# A minibinder against a YHS domain-containing protein

The binder covers a mixed surface of helix, strand and loop on a YHS domain-containing protein from Planctomycetota, where aromatic and aliphatic side chains lie among arginines and lysines. All structures here are modeled, so every effect on binding is a prediction rather than a measurement.

Target sequence: MQDVPEYVRRKGLAFPCYMDARKPAQIDAAHCVRLNWEAFFFSDLYERERFLSDVFLYCGLLTDPISRKRFHPGPDSPRYDYEGVAYYFEDARNRAAFESDPKASRLPGLKMQ

Starting binder, 88 residues: MSEKLEKVKKIFVKAFKYKGFSEEEIEEDLKDLEAVAKHMTEDLFDELLERFEKKRKEGKSDKEAAEDMGKAIIRALGRMGAYEEAKQ

Co-folded model of the target and the binder:
Amino acid sequence: MQDVPEYVRRKGLAFPCYMDARKPAQIDAAHCVRLNWEAFFFSDLYERERFLSDVFLYCGLLTDPISRKRFHPGPDSPRYDYEGVAYYFEDARNRAAFESDPKASRLPGLKMQ
Amino acid sequence: MSEKLEKVKKIFVKAFKYKGFSEEEIEEDLKDLEAVAKHMTEDLFDELLERFEKKRKEGKSDKEAAEDMGKAIIRALGRMGAYEEAKQ
Repeated sequence: MQDVPEYVRRKGLAFPCYMDARKPAQIDAAHCVRLNWEAFFFSDLYERERFLSDVFLYCGLLTDPISRKRFHPGPDSPRYDYEGVAYYFEDARNRAAFESDPKASRLPGLKMQ
Repeated sequence: MSEKLEKVKKIFVKAFKYKGFSEEEIEEDLKDLEAVAKHMTEDLFDELLERFEKKRKEGKSDKEAAEDMGKAIIRALGRMGAYEEAKQ
């Protein structure tokens, strides 16, 4: 499994808190939310919970893992949870396709040295 | 390879040069970016380029805008497949 916080820390990158750019994010699993293929980092658990209180308002665009298109999820977007990550889709057809073979939607790995 | 992806790659290279990465380190990350990006639609590249231009119009320096776009790439792509193939 890809550990995005590890990659970010290894490259020495600093991220602002997604919910409040005035604060630095903590780069670890506890301060990270993953939706679809996206990762969001937060300064503290309060900001993480605020994001989670209405992900559709805050998350911006996600990648539909079937169509590979960028789209804004909403309350009517179909959802399927896979390996502990929530996946949202543009429509039920895409959810059904992903659900039938989630591994087929996988992208090739990034080989970060 | 699309014209938009080439623009994104050039800005990505600048972002890492500003951070002091070597040419060799940048080349490796660039190959990984290209391999993943071939599976994405042009929508992502449009989004990234518009993000960069918006920051520049807001008065951010080229360095600040390039660094911001690099973080957006990592947010969107970096976690998806890095290393997953090596474990299978």

Each variant makes one substitution in the incumbent, the best binder so far, and is compared with it.

## 1. A76G

Ala76, in the binder's fourth helix, only grazes target Trp37, Glu38 and Arg70. Glycine is predicted to diminish binding. The variant has no reliable pose, though glycine's flexibility may weaken the helix.

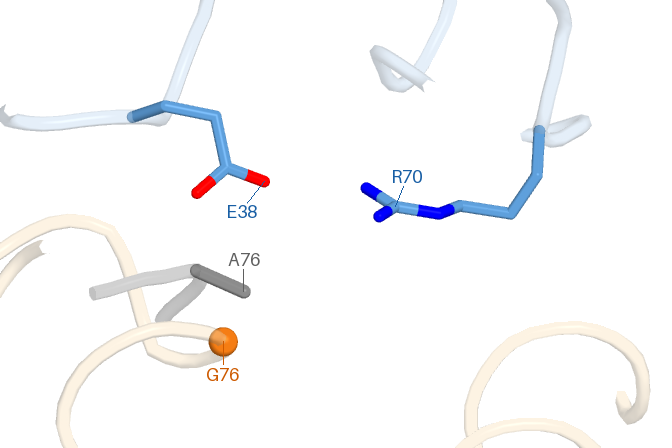
A76G beside target Glu38 and Arg70, with the old side chain gray, the new orange and the target's residues blue. The close-ups each come from a single predicted structure, whose polar contacts are dashed; the discussion ignores those that don't recur across predictions.

## 2. K71F

Lys71, in the same helix, hydrogen-bonds to the backbone of target Ala14 and rests against Phe15. With phenylalanine, predicted affinity rises, and this variant becomes the incumbent. The ring lies against target Ala14, Phe15 and Pro16, a nonpolar patch that probably suits it better than a charged chain. The pose shifts, and binder Asp43 gains a hydrogen bond to the backbone of target Arg70.

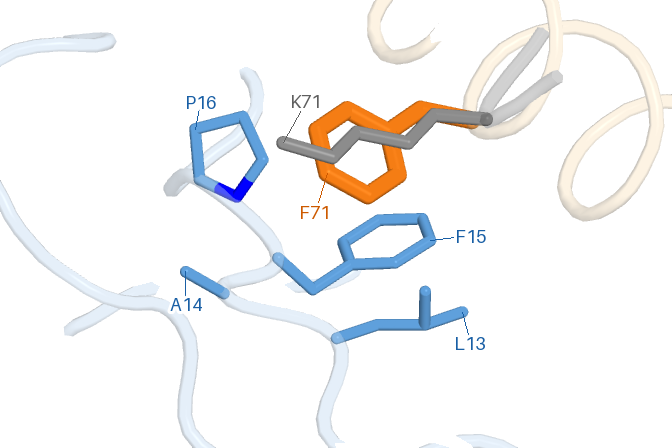
K71F with target Leu13, Ala14, Phe15 and Pro16.

## 3. H39F

His39, in the binder's second helix, makes a backbone hydrogen bond to target Arg68 and touches Pro108. Computed binding goes down sharply with phenylalanine. No dependable pose emerges; the larger rigid ring may fit poorly here.

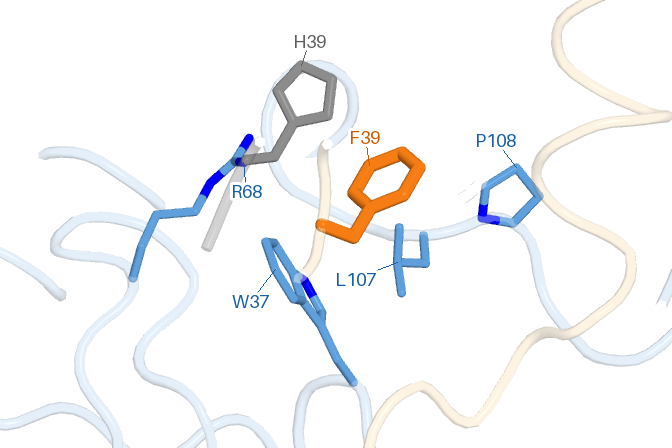
H39F among target Trp37, Arg68, Leu107 and Pro108.

## 4. F71E

Glutamate replaces the binder ring that covers target Ala14, Phe15 and Pro16. By the model, this variant is far less likely to bind. Its placement is uncertain, but burying a carboxylate against that nonpolar loop would presumably be costly.

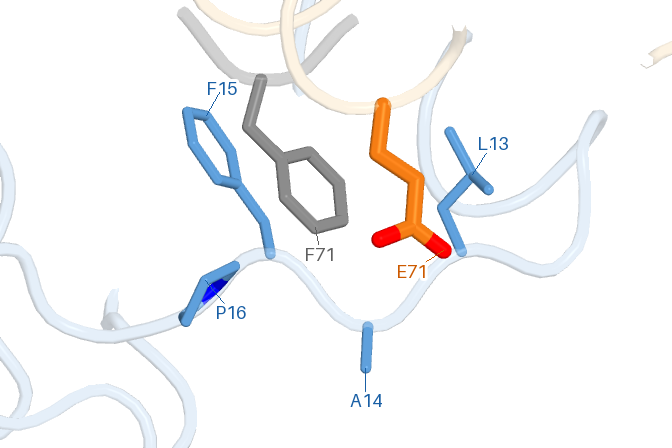
F71E at the target loop from Leu13 to Pro16.

## 5. F21W

Phe21, in a binder loop, leans on target Lys11. Tryptophan makes predicted affinity fall steeply. It still meets Lys11, but the binder moves, losing contacts from Val36, His39 and Glu47 to target Leu110, Pro108 and Leu61, respectively. Accommodating the wider ring seems to disturb packing elsewhere.

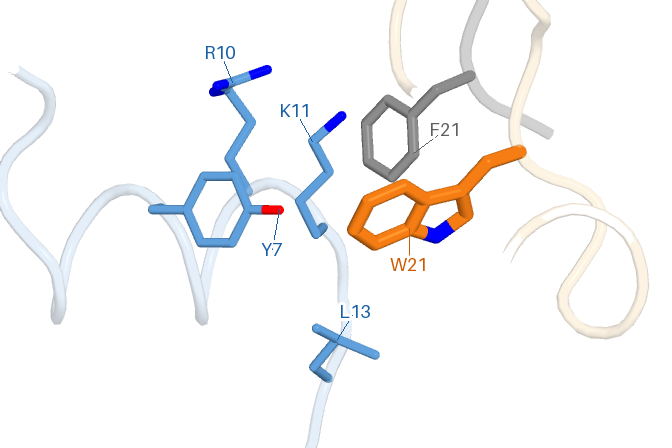
F21W near target Tyr7, Arg10, Lys11 and Leu13.

## 6. Y83W

Tyr83, in the binder's fifth helix, has only glancing contact with target Arg34. Computed binding is about the same with tryptophan, so the incumbent stays. The indole reaches target Pro5, Asp28, Ala29, Cys32 and Phe41; the contacts do not explain why this brings no gain.

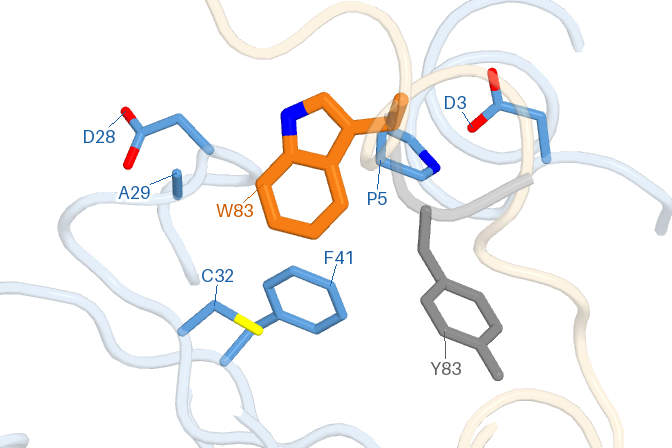
Y83W, with the old binder laid onto the new pose, by target Pro5, Asp28, Ala29, Cys32 and Phe41.

## 7. D43H

Asp43, in the binder's third helix, lies against target Arg70 and hydrogen-bonds to its backbone. Histidine is predicted to diminish binding greatly. The model cannot place this variant with confidence, but a small acidic group plausibly suits this basic stretch better than an imidazole.

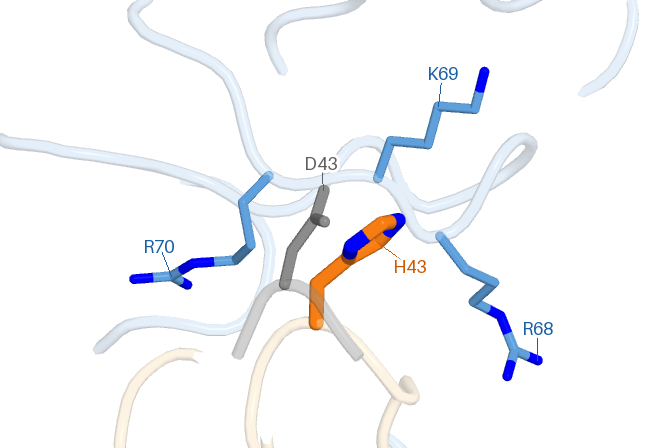
D43H alongside target Arg68, Lys69 and Arg70.

## 8. K19M

Lys19, in the binder's first helix, touches target Leu13. Methionine leaves predicted affinity essentially unchanged and is not kept. It touches Leu13 too, suggesting that a flexible chain serves here with or without a charge.

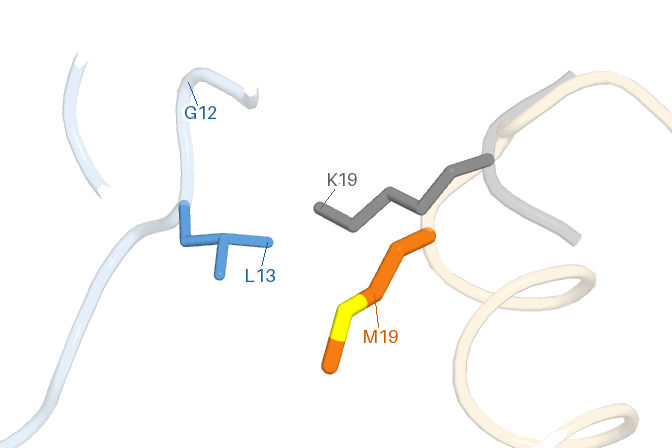
K19M next to target Gly12 and Leu13.

## 9. H39I

Isoleucine replaces binder His39, which contacts target Pro108 and bonds through its backbone to Arg68. Computed binding goes up, and the substitution is carried forward. Ile39 keeps both interactions and adds packing against target Trp37, although binder Phe71 and Arg79 lose some contacts. A compact, branched hydrocarbon may fill this space in a way that neither histidine nor phenylalanine can.

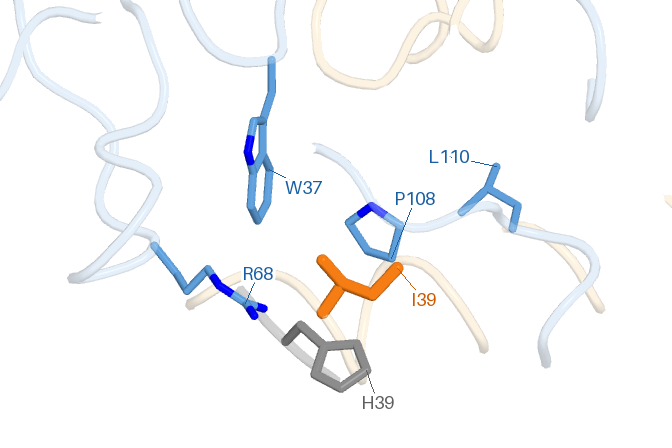
H39I among target Trp37, Arg68, Pro108 and Leu110.

## 10. M80P

Met80, in the loop after the binder's fourth helix, touches target Pro5, Asp28 and Phe41. Proline is predicted to boost binding, giving a new incumbent. Its ring sits against target Cys32, Arg34 and Phe41, while binder Arg79 gains a backbone hydrogen bond with target Gln2. Proline may hold the loop in a favorable shape, outweighing the approach of Arg79 to the target's similarly charged Arg34.

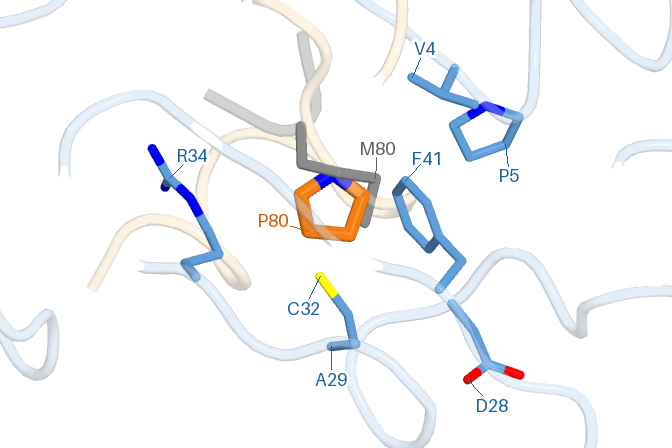
M80P with target Pro5, Asp28, Cys32, Arg34 and Phe41.

## 11. E28Y

Glu28, in the binder's second helix, forms a salt bridge with target Lys111. With tyrosine, the design is much less likely to bind, by the model. The ring finds no stable partner, the pose shifts, and binder Asp29 and Asp32 lose packing against target Met1. The charge pair probably helps position this helix.

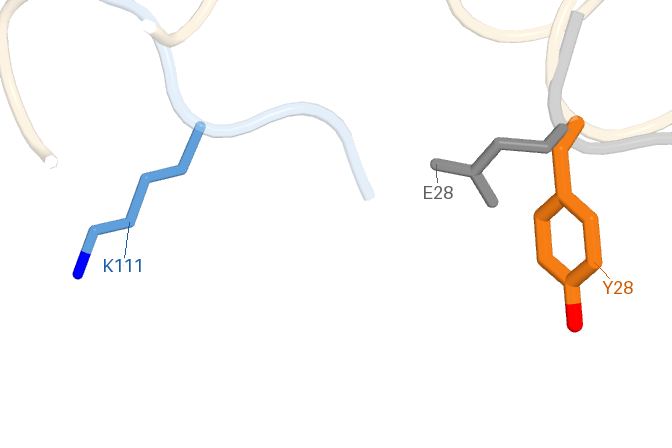
E28Y and target Lys111.

## 12. R79W

Binder loop residue Arg79 pairs its backbone with those of target Gln2 and Val4, touches Leu107 and sits near Arg34. Predicted affinity falls markedly with tryptophan. In an altered pose the ring meets target Tyr7, the backbone bonds are gone, and binder Asp29 loses its hydrogen bond to Tyr7. These losses apparently outweigh any relief from charge repulsion.

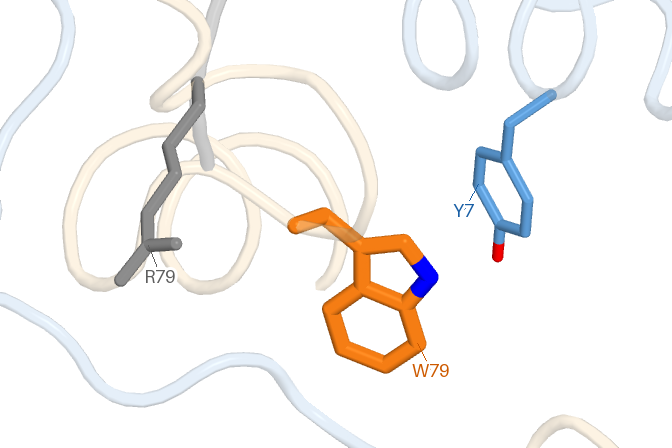
R79W by target Tyr7, with the old binder laid onto the new pose.

## 13. A76I

Isoleucine replaces binder Ala76, which skims target Trp37, Glu38 and Arg70. Computed binding goes down. Ile76 presses against Arg70 and the binder shifts, gaining a salt bridge from Arg75 to target Glu38 but separating Met40 from target Trp37. Since glycine also fares worse, a small, helix-favoring side chain seems preferred.

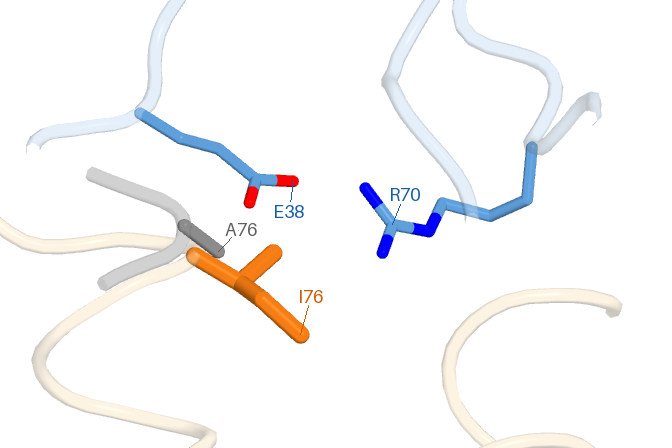
A76I beside target Glu38 and Arg70.

## 14. M40R

Met40, in the loop after the binder's second helix, nestles against target Trp37 and Thr63. Arginine is predicted to diminish binding severely. It retains the Trp37 contact and hydrogen-bonds to Thr63, but brings positive charge close to target Arg70. Repulsion may explain the accompanying change of pose.

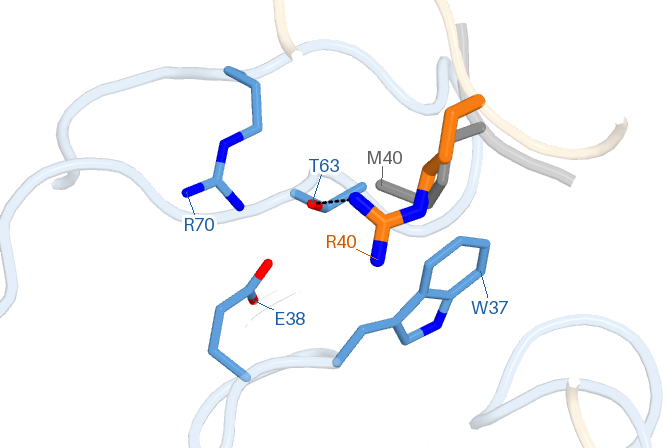
M40R amid target Trp37, Glu38, Thr63 and Arg70.

## 15. R75K

Arg75, in the binder's fourth helix, touches target Tyr18 and shares a backbone hydrogen bond with Ala39. On changing it to lysine, predicted affinity falls sharply. Both interactions survive in a shifted pose and target Phe40 joins them, but the lysine lies near target Arg70. Where the charge sits may matter as much as its sign.

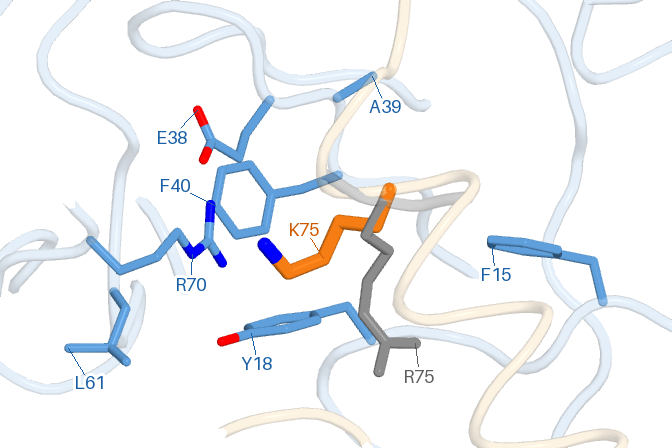
R75K with target Tyr18, Ala39, Phe40 and Arg70.

## 16. P80K

Lysine replaces the binder proline seated against target Cys32, Arg34 and Phe41. The model rates this variant less likely to bind. Lys80 makes no lasting contact, and although its neighbors find new ones, binder Arg79 loses its backbone bonds to target Gln2 and Val4. This is consistent with proline organizing the loop.

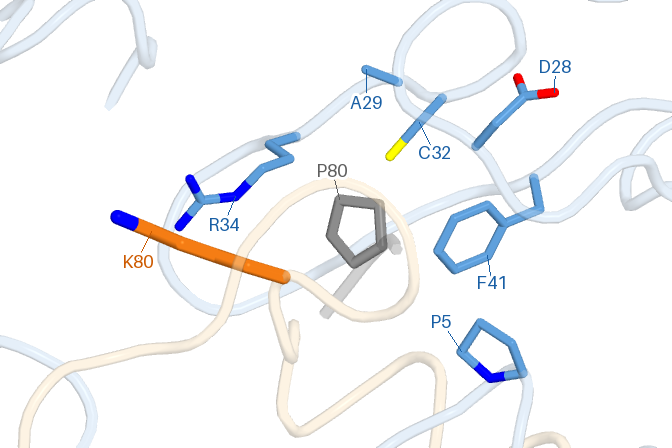
P80K near target Cys32, Arg34 and Phe41.

## 17. G81A

Gly81, in the same binder loop, just brushes target Pro5. Alanine sends computed binding far down. It has no persistent partner, and binder Asp32 and Val36 lose contact with target Leu110. The contacts offer no direct explanation, though the loop may need a backbone shape that glycine adopts more easily.

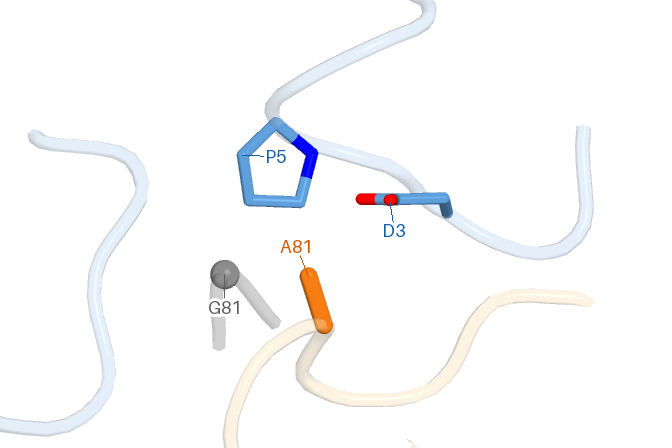
G81A by target Asp3 and Pro5.

## 18. D32K

Asp32, in the binder's second helix, hydrogen-bonds to the backbone of target Met1 and touches both Met1 and Leu110. With lysine, predicted affinity falls a long way. Of those contacts only the packing against Met1 remains, and binder Arg79 loses its backbone bonds to the target. Reversing the charge probably unsettles the hold on the target's amino terminus.

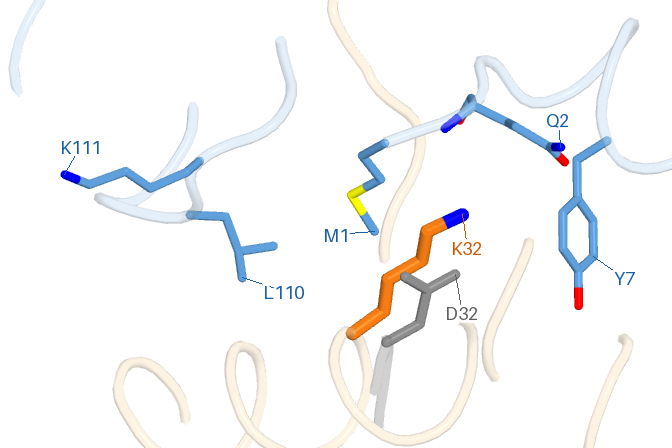
D32K among target Met1, Gln2, Tyr7, Leu110 and Lys111.

## What the target asks of a binder

The best design carries K71F+H39I+M80P. Its predicted affinity is far above that of the start, and its interface is modeled with confidence.

Final sequence: MSEKLEKVKKIFVKAFKYKGFSEEEIEEDLKDLEAVAKIMTEDLFDELLERFEKKRKEGKSDKEAAEDMGFAIIRALGRPGAYEEAKQ

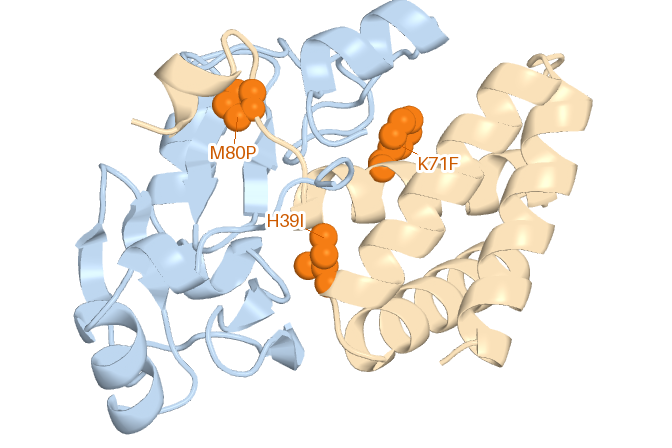
The final complex, with the target pale blue, the binder pale orange and the K71F+H39I+M80P side chains as orange spheres.

The predictions favor nonpolar binder side chains of particular shapes: phenylalanine at 71 against target Phe15 and Pro16, isoleucine at 39 and methionine at 40 around target Trp37, and proline at 80 against target Cys32, Arg34 and Phe41. They also favor acidic groups, with binder Glu28 facing target Lys111, and binder Asp32 and Asp43 bonding to the backbones of target Met1 and Arg70, respectively. Among the residues tried, arginine is preferred at binder positions 75 and 79, alanine at 76 and glycine at 81.

The models disfavor large rings at binder positions 39 and 79, extra bulk at 21 and 76, charge at 71, and positive groups brought close to target Arg70. Added contact alone, as with tryptophan at 83, need not raise predicted affinity.